# Reading a minibinder interface with GMP synthase

The target is the ATP-PPase domain of GMP synthase (glutamine-hydrolyzing) from Aquifex aeolicus.

Target sequence: WEMGDFIHEKIEEIRKTVGDAKVIAALSGGVDSTVAAVLTHRAIGDKLHCFFIDHGLLRYKEREEVEKNLRSLGLPLTVVDASEEFLEKLKGVEDPEEKRKIIGRTFIEVFEREAKKIEGAEFLLQGTLYPDVVESAGIKGSAKIKTHHNVGGLPERMNLKLLEPFRELFKDEVRKIGKLLGVPEEILRR

Starting binder sequence: QDELTDDEKRGLIDQTIEFIGFLAQGLYFTEAEFDEVFDAIARHPLDPGPMRAAIERIAERRAAQ

All structures and outcomes here are computed predictions, and none comes from an experiment.

## The end of helix 1 and the adjoining loop

Round 1 makes the swap Y28L in the loop after the binder's first helix, where tyrosine only brushes target I145, K146 and H149. The variant is predicted to behave much like the parent sequence, meaning the best design so far. Leucine settles against target T147, H148, H149 and E156, while binder D6 loses its salt bridge to target R59. The aromatic ring appears dispensable, but a tie leaves the parent sequence unchanged.

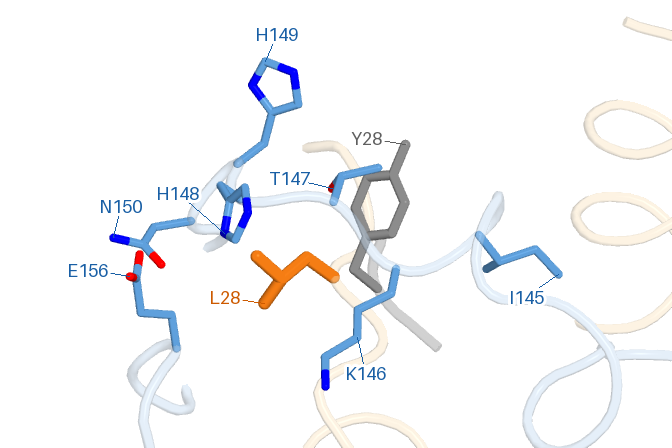
Y28L beside target I145 to N150 and E156, with the old side chain gray, the new one orange and target residues blue. In every panel, a dashed line is a polar contact in that particular model; the text goes by what most predictions agree on, which may be fewer bonds.

Round 2 tries G21W in helix 1, where glycine makes only glancing contact with target L124, Q126, Y130 and L162. The modelled interface is likely worse than that of the parent sequence. Tryptophan reaches target Q126, Y130, V134, L162 and E164, but the binder shifts and its I17 loses a backbone hydrogen bond to target Q126. Making room for the ring probably disturbs the rest of the helix, and glycine stays.

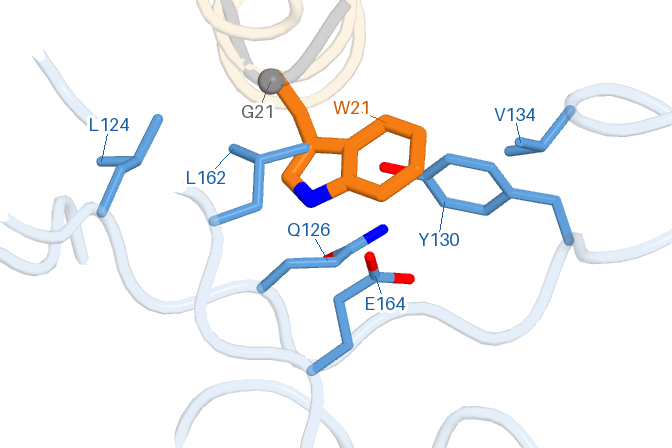
G21W among target L124, Q126, Y130, V134, L162 and E164.

Round 3 places A24D in helix 1, replacing an alanine that grazes target L124, P155 and L160. With A24D, predicted binding holds steady. In a shifted pose, aspartate meets target M158 and L160 and forms a backbone hydrogen bond with the latter. It also brings its negative charge near target E112, which may cancel the benefit. The swap is not kept.

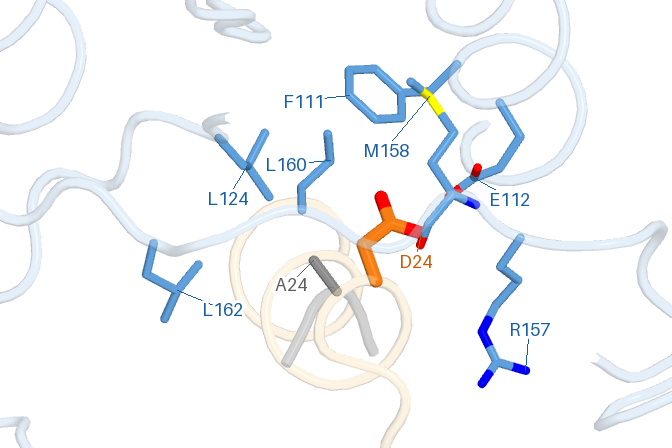
A24D near target E112, L124, M158 and L160.

## The N-terminal loop, the hydrophobic face and the turn into helix 2

Round 4 tests L4Y in the binder's N-terminal loop, where leucine rests on target R100. Should the binder carry L4Y, its affinity is expected to stay about the same. Tyrosine lies against target P96, K99, R100 and I103 and hydrogen bonds to the backbone of P96 and R100. Such bonds replace bonds to water, so their net value may be small. Leucine remains.

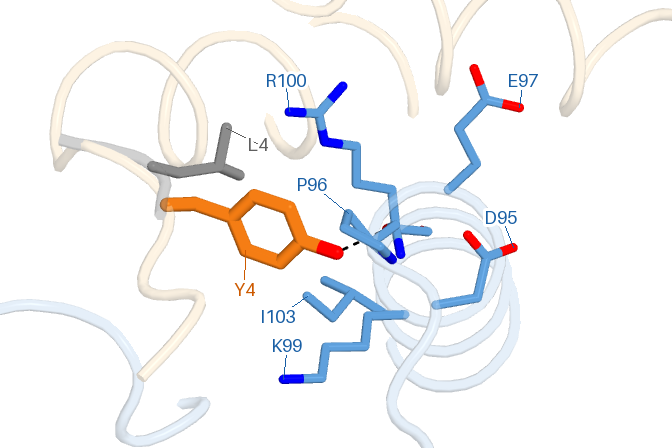
L4Y alongside target P96, K99, R100 and I103.

Round 5 makes I20L in helix 1, where isoleucine sits against target F107, I108 and F111. The prediction is that I20L leaves binding unchanged. Leucine touches the same residues, suggesting that this hydrophobic patch accepts either branching pattern in a side chain of this size. The parent sequence keeps isoleucine.

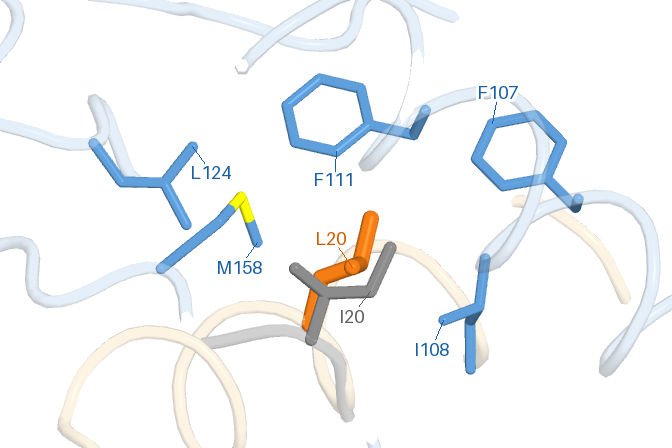
I20L against target F107, I108 and F111.

Round 6 shortens an acid in helix 2 with E31D. The glutamate forms a salt bridge with target R105 and touches target V151. In the model, the variant behaves as an equivalent binder. Aspartate gives up both partners and instead hydrogen bonds to target T147. One polar interaction may simply substitute for another, and the swap is set aside.

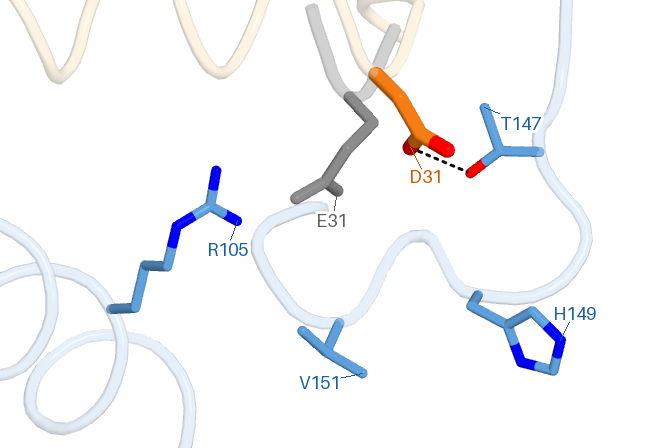
E31D with target R105, T147, H149 and V151.

Round 7 returns to the binder's loop with Y28H, replacing the tyrosine that skims target I145, K146 and H149. The computed interface is likely equal to that of the parent sequence. Histidine contacts target T147, H148 and H149 and hydrogen bonds to their backbone. Since tyrosine, leucine and histidine fare alike, this position probably contributes little specificity. Tyrosine stays.

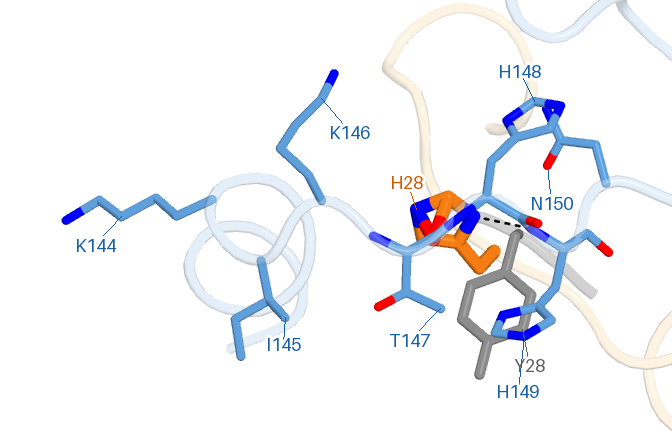
Y28H beside the target stretch from K144 to N150.

## Side chains along helices 1 and 2

Round 8 adds a hydroxyl with F22Y in helix 1, where phenylalanine leans on target Y130 and V133. With F22Y, predicted binding improves, and the variant becomes the parent sequence. Tyrosine contacts target L129, V133 and V134 and hydrogen bonds to the backbone of target Y130. The likely advantage is a ring that still covers nonpolar surface while its tip finds a polar partner.

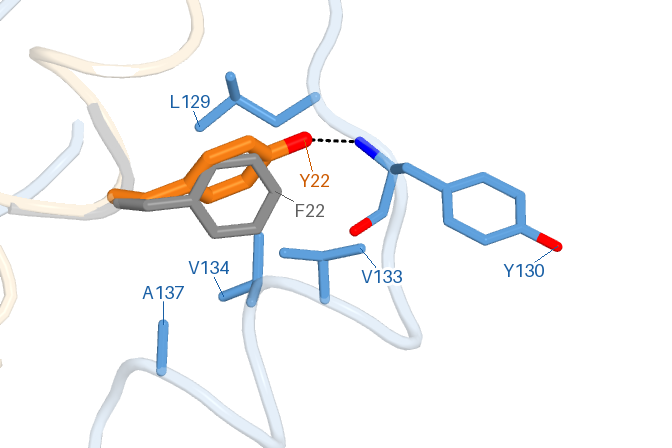
F22Y among target L129, Y130, V133 and V134.

Round 9 tries F38L in helix 2, where phenylalanine spans target K101, G104, R105 and I108. Should the binder carry F38L, its affinity is predicted to rise, so the swap joins F22Y in the parent sequence. Leucine fits against target G104 and R105. Target K101 gains a salt bridge with binder D35 and packing from binder D39, so the smaller side chain may let helix 2 seat more favorably.

Binder Y22, meanwhile, loses its contacts with target L129, Y130 and V133, including the hydrogen bond. The interaction that seems to explain one round need not survive the next.

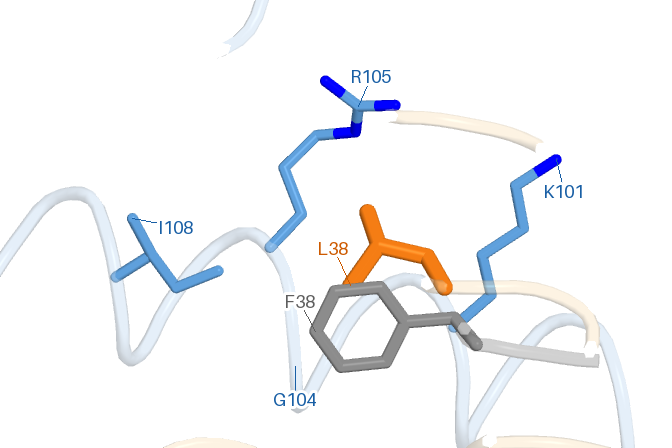
F38L facing target K101, G104, R105 and I108.

Round 10 makes L12V in helix 1, where leucine lies against target R100 and I103. The expectation is that L12V strengthens binding, and it too is carried forward. Valine keeps the same partners, so its own contacts do not explain the gain. Nearby, binder L4 now reaches target P96 and K99, and binder A42 reaches target E97. Trimming the side chain perhaps lets these neighbors approach.

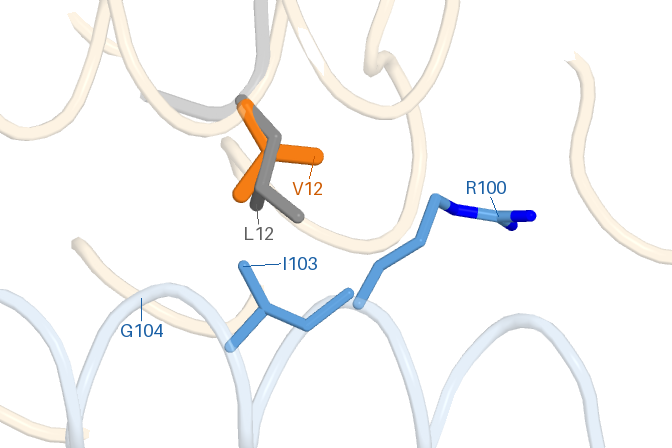
L12V next to target R100, I103 and G104.

## The target-facing side of helix 1

Round 11 introduces a charge with I17E. The isoleucine touches target A26 and F107 and has a backbone hydrogen bond to target Q126. The variant is modelled as a binder on a par with the parent sequence. Glutamate retains the F107 contact and the hydrogen bond but loses A26. Its methylene groups may supply enough nonpolar surface to stand in for isoleucine. The swap is not adopted.

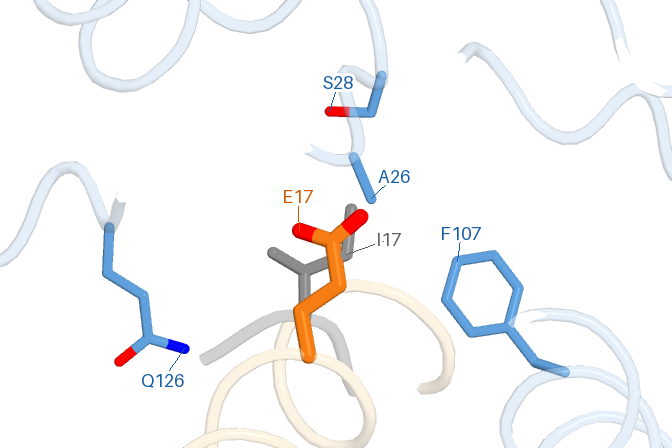
I17E near target A26, S28, F107 and Q126.

Round 12 tests Q25I at the end of helix 1, where glutamine rests against target L162. The predicted interface is likely poorer than that of the parent sequence. Isoleucine keeps that contact and adds target V134, but the binder moves. Binder L23 leaves target I108, and binder A24 loses its backbone hydrogen bond with target L160. A side chain branched close to the backbone may fit this helix end awkwardly, and glutamine stays.

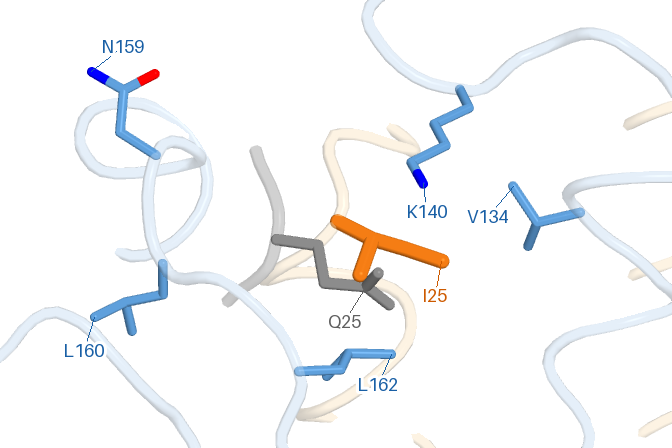
Q25I with target V134, L160 and L162.

Round 13 puts K9W near the start of helix 1. The lysine lies along target L57 and L58 and hydrogen bonds to the backbone of L57. With K9W, modelled binding weakens. Tryptophan touches both leucines and target H55, but the hydrogen bond disappears, the pose changes, and binder R52 loses its salt bridge to target D132. Lysine, which is retained, probably suits this loop by combining a slim nonpolar stem with a hydrogen-bonding tip.

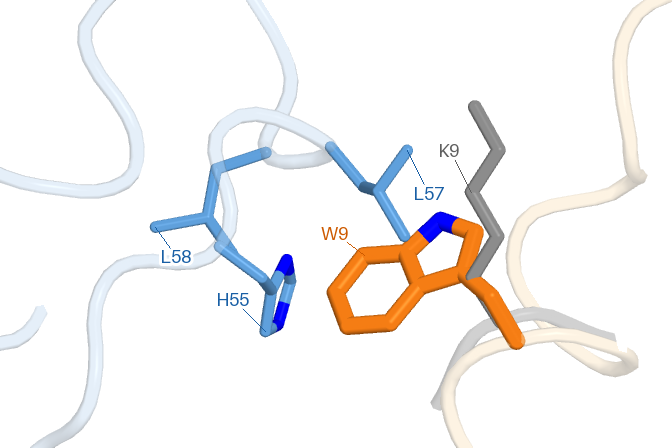
K9W beside target H55, L57 and L58.

## The connecting loop and helix 3

Round 14 makes G26V just past helix 1, where glycine lies at the fringe of target P155, M158 and N159. Should the binder carry G26V, its affinity is predicted to fall sharply, and the swap is dropped. The variant cannot be placed reliably on the target, so there are no contacts to interpret. One plausible cause is that the turn needs backbone angles that are easy for glycine and strained for valine.

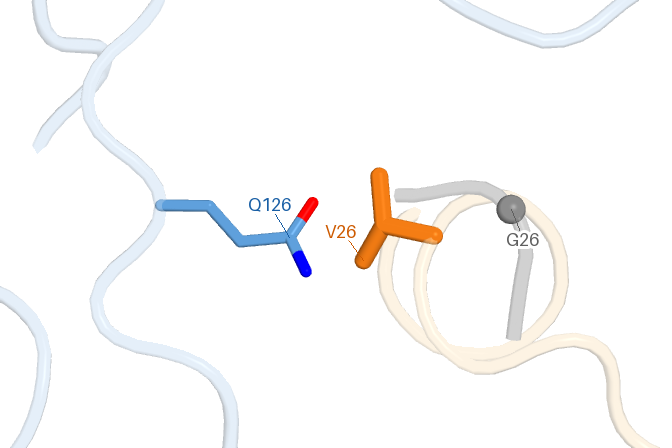
G26V with target Q126, showing the old binder laid onto the new pose.

Round 15 tries I55W in helix 3, where isoleucine touches target I139. The prediction is that I55W makes little difference to binding. Tryptophan contacts target V134 and A137 instead, apparently trading one small hydrophobic patch for another. The parent sequence keeps isoleucine.

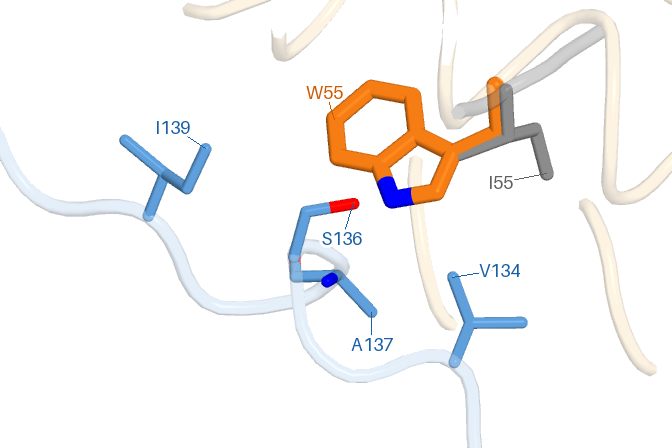
I55W near target V134, S136, A137 and I139.

## The interface as a whole

The best design is the parent sequence from round 10, carrying L12V, F22Y and F38L. It is predicted to bind far better than the starting binder, and its interface is modelled with confidence.

Final binder sequence: QDELTDDEKRGVIDQTIEFIGYLAQGLYFTEAEFDEVLDAIARHPLDPGPMRAAIERIAERRAAQ

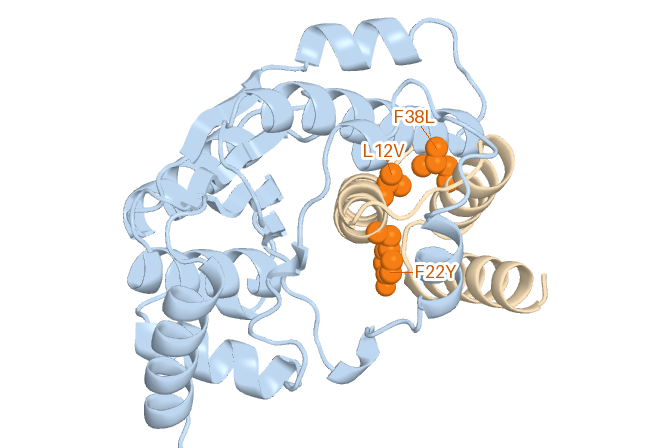
The whole final complex, with the target pale blue, the binder pale orange and the side chains changed by L12V, F22Y and F38L as orange spheres.

The predictions favor a largely nonpolar face on helix 1, with binder I13, T16, I17, F19, I20 and L23 covering the region around target F107, I108 and F111. Leucine is tolerated at binder position 20, and even glutamate at 17. Beside this face, modest aliphatic side chains do better than the larger ones they replace: valine at 12 against target R100 and I103, and leucine at 38 over target G104 and R105. Tyrosine is favored over phenylalanine at 22, although the final contacts do not show why.

Polar partners surround this core. Binder D35 and D39 pair with target K101, and D35 also with target R105. Binder D6, R10, R43 and R52 form salt bridges with target R59, E62, E97 and D132, respectively. These pairings suggest keeping the charges complementary, though no swap tests them directly.

The predictions also favor keeping lysine at binder position 9, glutamine at 25, and glycine at 21 and especially 26. They argue against tryptophan at 9 or 21, isoleucine at 25 and valine at 26, each of which shifts the modelled pose or leaves it uncertain. Binder positions 4, 24, 28, 31 and 55 accept the swaps tried without a predicted gain. On this target, preserving how the helices sit appears to matter more than adding contacts at any one side chain.